Minibinder variants against RNA 2',3'-cyclic phosphodiesterase

The target was RNA 2',3'-cyclic phosphodiesterase from Myxococcota.

Target sequence: MPRLFLGIDLPDEVKLDLQMMSCGIPDARWQQPEQLHLTLHFLGEVDGGDARRSSAALEQLDAPAFDMQLRGAGLFPPRGQPRILWVGVAAPEPVRLVHQRCARILDELGAEREHRKYAPHVTLARFAKTVDPRRVAQWVRGHSLYASASFRVDHVRLYSSVLSQGGPKYRTEAIYPLSG

Starting binder sequence: MPRWKESLLRRADRNVARFGRWLAENYPQYPYPNRPTRRHVLDALSFFPEALEQFDEDEEEERR

In silico complex, binder last:
């Protein structure tokens, strides 16, 4: 069964900047450029019927296009052993609106979902348990002023994930335009 | 059935609540309900497959 998520792709120029930053922490597993994205919703492993229903329902998405800028760095969890390194989104209200509009559509399909704590972000790395948290914290402090070029977001994508030797590979299954 | 899914099913019958709480603490980007079910755990793990080994390592250290 395919693993699906809804997300926003990044321009090649932004992906290259993120790739150049993706160093300096031993035991980090850095995302490759093809893996860089901003997740809107995790749909999970779904059968073909649920995949078709979700894809069809998301065609009714109506939300404005907007400009996005990536900003700053952080960790999940925010304290304790780091698992995920990410960069955030400046002025995230427009992406939160898109997330909300997608959530409304997906909730009508009956999925049990928690939407209260959506934190828009782009994952740069996943960590092995052996990673040194001090090196991770130093990296985060060193990139606290990171800001990407601003870029236009005019569509969202439904992705599938396939297993590969270098980590997951994502395939675009559908594209949903934003208005305006 | 994928091998990690079979392993999780055998463990999850006894440990779903404990692993679910651990996932919510360590991978909070996934939208967990207050009481994660086995389905929520399996869905989260499909996005963060490394989490099962990490949970096992953390549990082993705590029992030491």

Every structure and every judgment about binding here came from a prediction, and none was measured.

The first design changed tyrosine 30 to histidine and glutamate 50 to alanine, and scored far below the starting sequence. Binder Tyr30 had rested against target Phe42, and binder Glu50 had formed a salt bridge with target Arg126. The variant could not be placed reliably, and either the more polar ring or the lost charge could have been responsible.

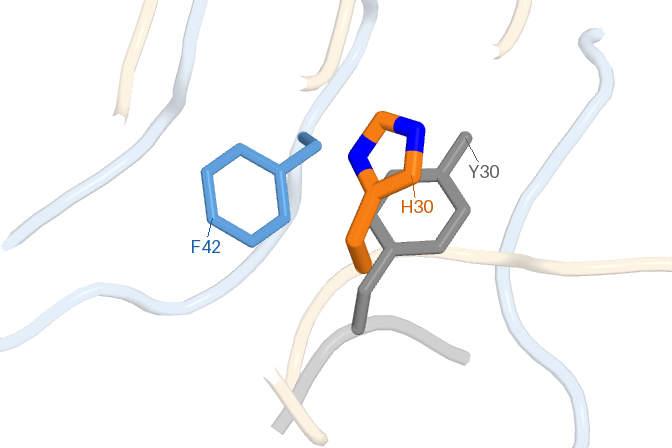
Tyrosine 30 to histidine beside target Phe42, with the old side chain gray, the new one orange and the target blue. These views use one predicted model apiece and draw its polar contacts as dashes; the description keeps to bonds found in a majority of the models.

Changing phenylalanine 48 to aspartate was strongly disfavored by the calculation. The binder's ring had lain against target Phe42, and without it no dependable pose emerged. A small, charged side chain was probably a poor partner for that aromatic surface.

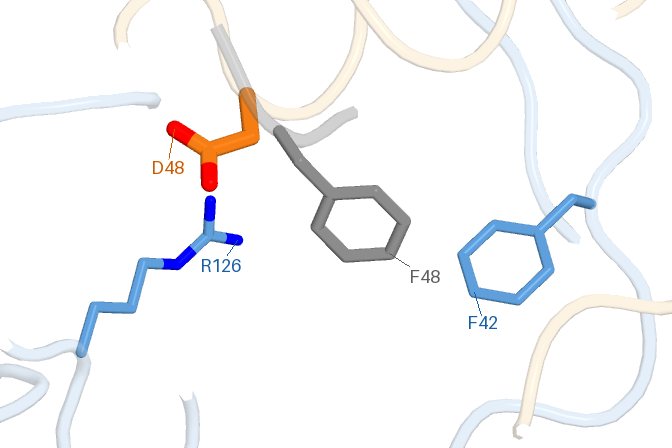
Phenylalanine 48 to aspartate, overlaid on the earlier pose, with target Phe42 and Arg126.

With tryptophan 4 to arginine and proline 33 to asparagine, the binder was much less likely to bind, by the model. Its Trp4 had made no consistent target contact, and its Pro33 had only grazed target Glu112. The old contacts did not explain the drop, and the new placement was uncertain.

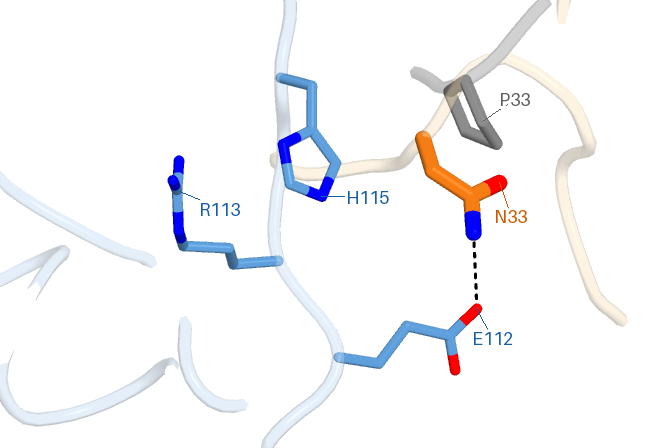
Proline 33 to asparagine, with target Glu112, Arg113 and His115.

A design pairing asparagine 34 to arginine with aspartate 43 to asparagine scored above the starting sequence and became the parent sequence. Binder Asn34 had brushed target Arg116, whereas Arg34 found no lasting partner. Binder residue 43 lightly touched target Gly44 and Glu45 in both forms, and binder Pro31 lost its contact with target Glu114. Removing a negative charge near Glu45 may have eased repulsion, but neither edit was tested alone.

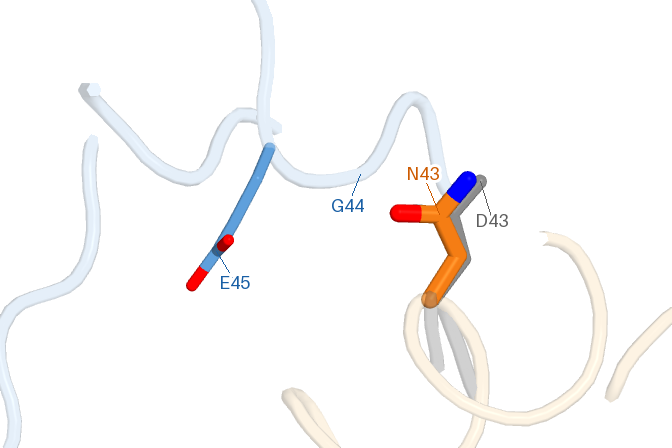
Aspartate 43 to asparagine, with target Gly44 and Glu45.

Together, tyrosine 27 to phenylalanine and phenylalanine 47 to histidine were expected to hurt badly. Binder Tyr27 had leaned on target Arg83 and Ile84. Binder Phe47, in the third helix, had nestled among target Arg3, Phe5, Phe42 and Gly44, with a backbone hydrogen bond to Arg126. Histidine may have been too polar for that site, though the lost hydroxyl at 27 could also have mattered. There was no trustworthy pose to inspect.

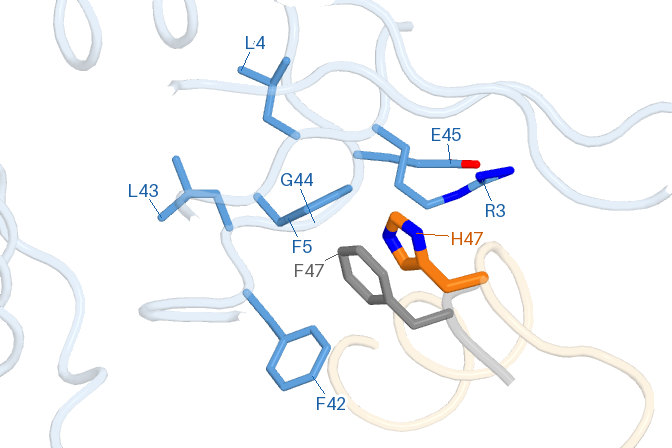
Phenylalanine 47 to histidine, overlaid on the earlier pose, with target Arg3, Phe5, Phe42 and Gly44.

The calculation strongly disfavored proline 28 to glutamate combined with glutamate 50 to asparagine. In the parent sequence, the loop residue Pro28 had sat against target Phe76 and Pro77, while Glu50 had paired with target Arg29 and Arg126. The edits put a charge at a nonpolar contact and removed one from a charged contact, and either might explain why the model settled on no clear arrangement.

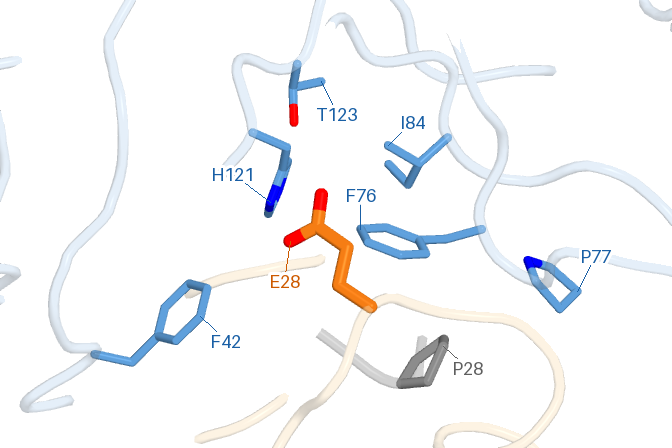
Proline 28 to glutamate, overlaid on the earlier pose, with target Phe76 and Pro77.

Changing phenylalanine 47 to arginine and phenylalanine 48 to leucine gave a design that scored far below the parent sequence. Both binder rings had touched target Phe42, so the loss of aromatic packing was a plausible cause. The new contacts could not be determined, nor could each edit's share.

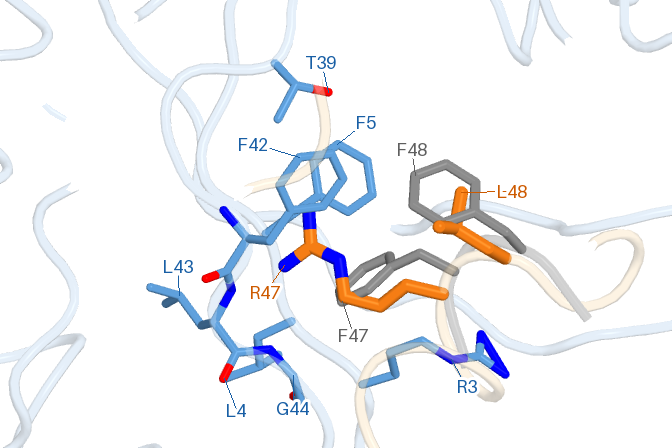
Phenylalanine 47 to arginine and phenylalanine 48 to leucine, overlaid on the earlier pose, with target Arg3, Phe5 and Phe42.

By the model, lysine 5 to arginine with asparagine 26 to glutamate made binding much less likely. Binder Lys5 had formed a salt bridge with target Glu45, and binder Asn26 had lain against target Arg83 and hydrogen-bonded to it. Both new side chains had charges suited to those partners, yet the pose was unreliable, suggesting that length and geometry mattered too.

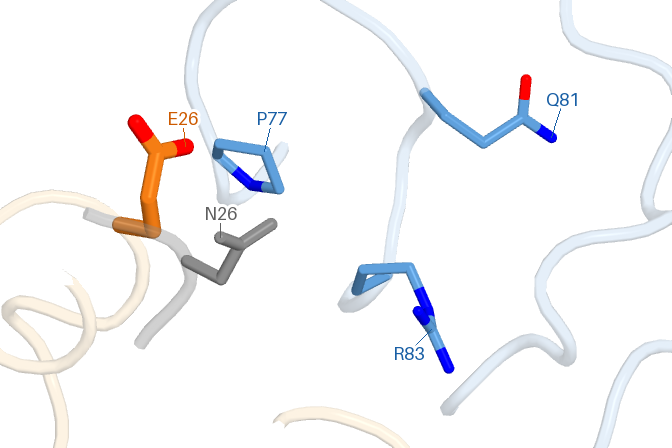
Asparagine 26 to glutamate, with target Pro77, Gln81 and Arg83.

The combination of phenylalanine 48 to tyrosine and glutamate 57 to glutamine was favored by the calculation, and both edits were carried forward. Where binder Phe48 had met target Phe42, Tyr48 lay against target Ile84 and Arg126. A ring with a polar tip may have suited this mix of nonpolar and charged neighbors. Binder residue 57 stayed against target Lys129, and this design alone could not divide the credit.

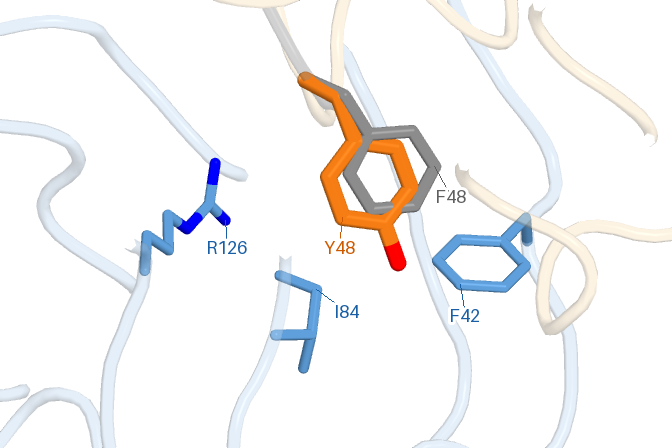
Phenylalanine 48 to tyrosine, with target Phe42, Ile84 and Arg126.

On its own, tyrosine 27 to isoleucine scored far below the new parent sequence. The binder's tyrosine had covered target Arg83 and Ile84, and the variant had no convincing placement. A flat ring can lie along an arginine, which a short, branched side chain probably could not imitate.

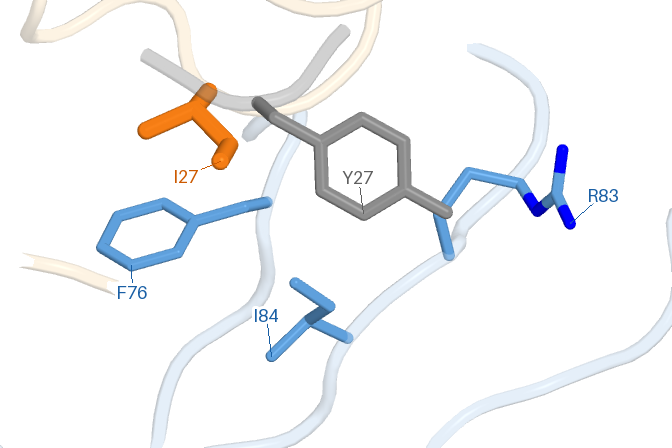
Tyrosine 27 to isoleucine, with target Phe76, Arg83 and Ile84.

Editing asparagine 26 to valine and aspartate 58 to threonine was expected to hurt greatly. Binder Asn26 had hydrogen-bonded to target Arg83, and binder Asp58 had formed salt bridges with target Arg83 and Lys129. The new pose was uncertain, but valine's side chain cannot hydrogen-bond and threonine has no charge, so this basic patch presumably lost polar partners.

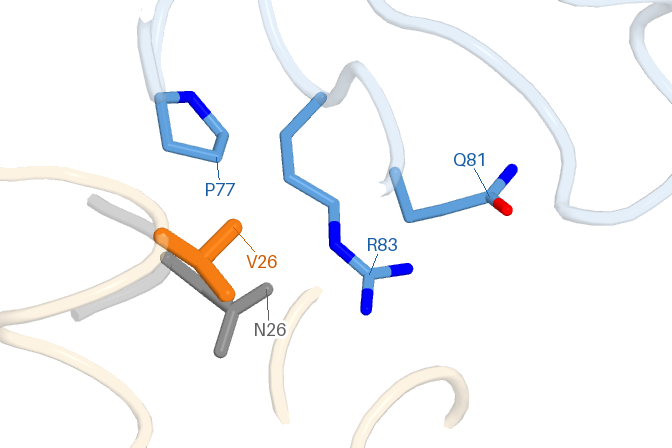
Asparagine 26 to valine, overlaid on the earlier pose, with target Pro77, Gln81 and Arg83.

A design with glutamine 29 to glutamate and glutamate 59 to leucine scored below the parent sequence. Binder residue 29 kept its contacts with target Phe76 and His121 and added Phe42, while binder Pro49 picked up target Leu163. Binder residue 59 had no regular partner in either form. The added contacts did not account for the decline, though a charge among aromatic rings may have been costly.

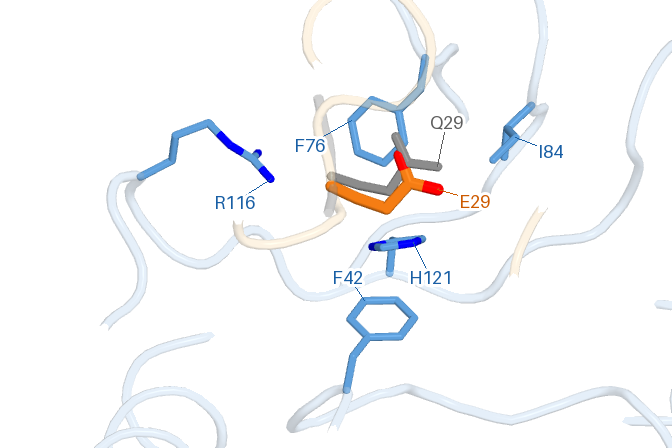
Glutamine 29 to glutamate, with target Phe42, Phe76 and His121.

Tyrosine 30 to valine, made alongside glutamate 61 to glutamine, was heavily disfavored by the calculation. Binder Tyr30 had pressed on target Phe42, and binder Glu61 had made a salt bridge with target Lys129. As in the first design, a tyrosine and a charge went together and no credible pose remained, so the role of Tyr30 stayed unresolved.

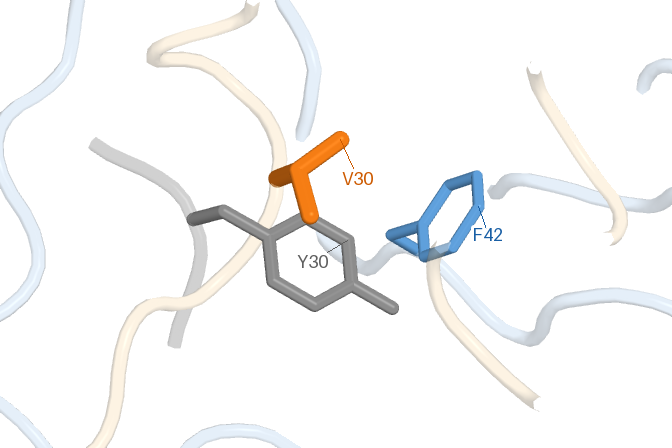
Tyrosine 30 to valine, with target Phe42.

Returning asparagine 43 to aspartate while changing phenylalanine 47 to methionine left the design far less likely to bind, by the model. In the parent sequence, Asn43 had hydrogen-bonded to the backbone of target Glu45, and Phe47 had occupied the site around target Phe5 and Phe42. The variant's placement was doubtful. Aspartate may have been repelled by Glu45, or flexible methionine may have filled the ring's space poorly.

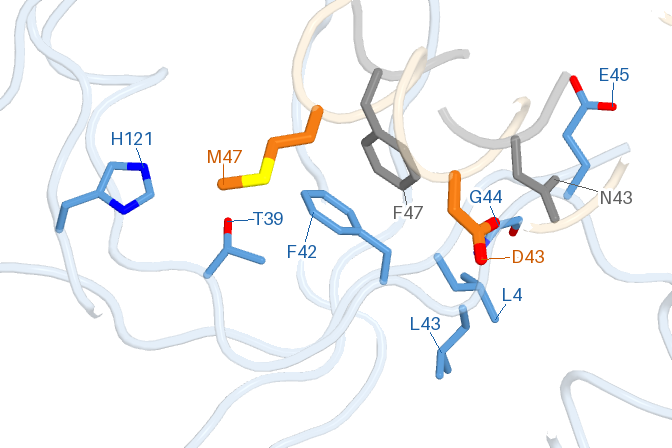
Phenylalanine 47 to methionine and asparagine 43 to aspartate, with target Phe42, Gly44 and Glu45.

Reverting tyrosine 48 to phenylalanine scored far below the parent sequence. The binder's ring left target Ile84 and Arg126 and went back to target Phe42. Because binder Gln57 stayed, this design isolated the tyrosine's value in that background, and suggested that its hydroxyl helped to position the ring.

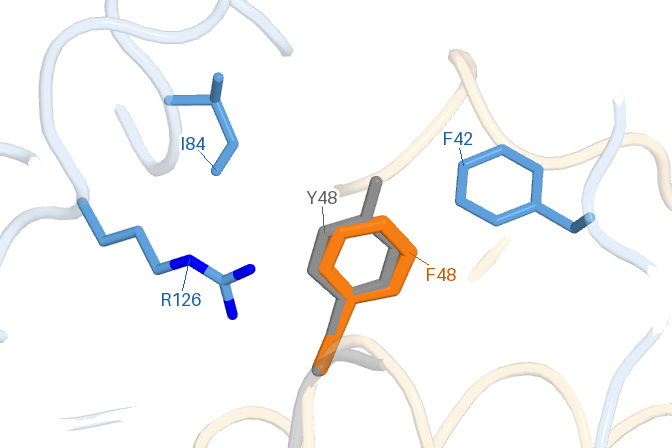
Tyrosine 48 to phenylalanine, with target Phe42, Ile84 and Arg126.

The single edit of phenylalanine 19 to leucine was expected to help, and it entered the parent sequence. Neither side chain, in the binder's second helix, made steady contact with the target, but binder Gln54 gained a hydrogen bond to target Arg83. The benefit may have been indirect, through altered packing within the binder.

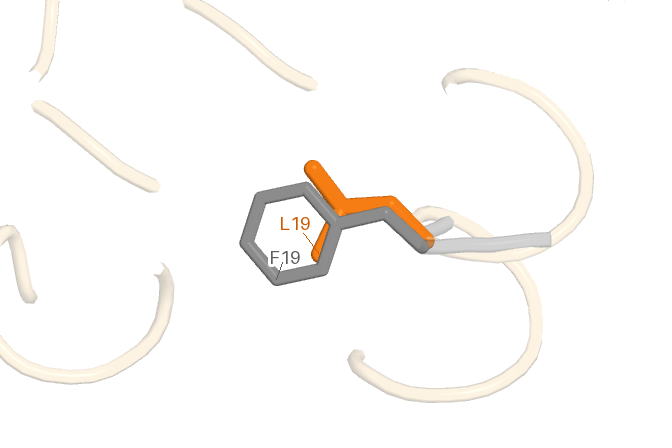
Phenylalanine 19 to leucine, with no target residue near enough to be drawn.

Changing proline 28 to glycine was sharply disfavored by the calculation. The binder's proline had fitted against target Phe76 and Pro77, and the glycine variant could not be positioned with confidence. Glycine offers no side chain for packing and probably loosened the loop as well.

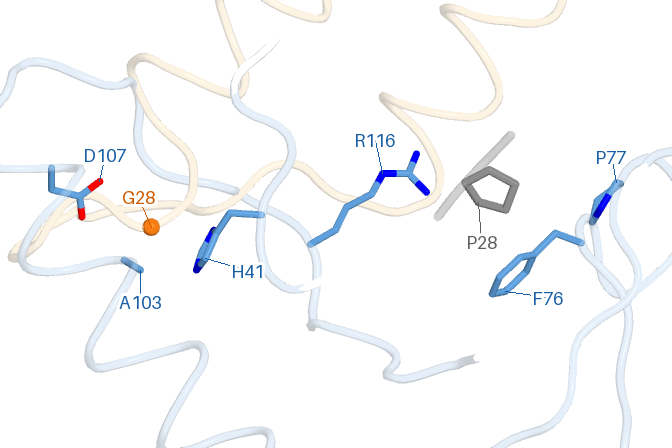
Proline 28 to glycine, overlaid on the earlier pose, with target Phe76 and Pro77.

With glutamine 54 to tyrosine, the design scored far below the parent sequence. Binder Gln54 had rested on target Arg83 and hydrogen-bonded both to it and to the backbone of target Phe127. Tyr54 kept the backbone bond and gained a hydrogen bond to target Arg29, but lost Arg83. The new bond apparently did not make up for that loss.

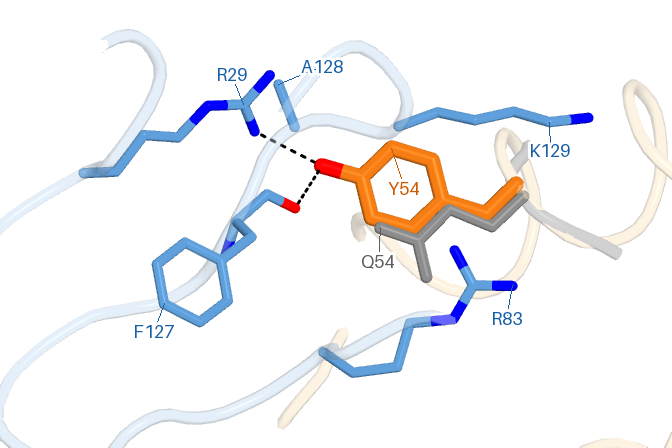
Glutamine 54 to tyrosine, with target Arg29, Arg83 and Phe127.

The best design overall carried phenylalanine 19 to leucine, asparagine 34 to arginine, aspartate 43 to asparagine, phenylalanine 48 to tyrosine and glutamate 57 to glutamine. It scored far above the starting sequence, and its interface was predicted with confidence.

Final binder sequence: MPRWKESLLRRADRNVARLGRWLAENYPQYPYPRRPTRRHVLNALSFYPEALEQFDQDEEEERR

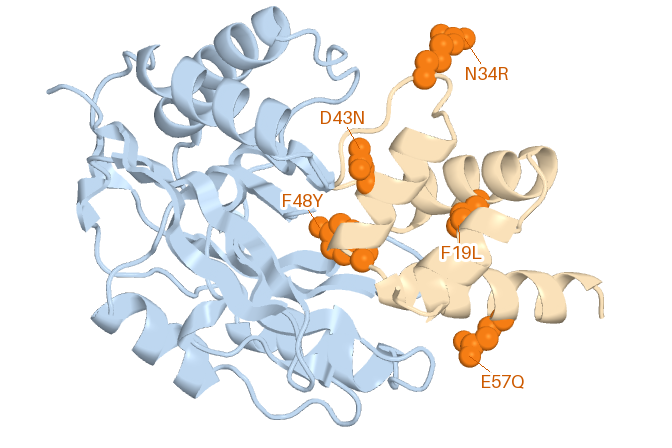
The whole final complex, with the target pale blue, the binder pale orange and the side chains that differ from the start as orange spheres.

The predictions favored a binder that covered the target's nonpolar surface with rings. Single edits supported tyrosine at binder position 48 against target Phe42, Ile84 and Arg126, tyrosine at 27 against target Arg83 and Ile84, and proline at 28 against target Phe76 and Pro77. Binder Phe47, beside target Phe5 and Phe42, and binder Tyr30, also on Phe42, looked worth keeping too, although they were only changed in pairs of edits.

Around these rings, the predictions favored polar partners for the target's charged residues, most clearly glutamine at binder position 54 for target Arg83. Paired edits gave weaker support to binder Asn26 facing the same arginine, acidic side chains at 50, 58 and 61 facing target Arg126, Arg83 and Lys129, and neutral Asn43 near target Glu45. Away from the interface, leucine was preferred to phenylalanine at binder position 19. The designs to avoid, by the model, were those that swapped interface rings for small, flexible or charged side chains, or stripped the target's basic residues of their partners.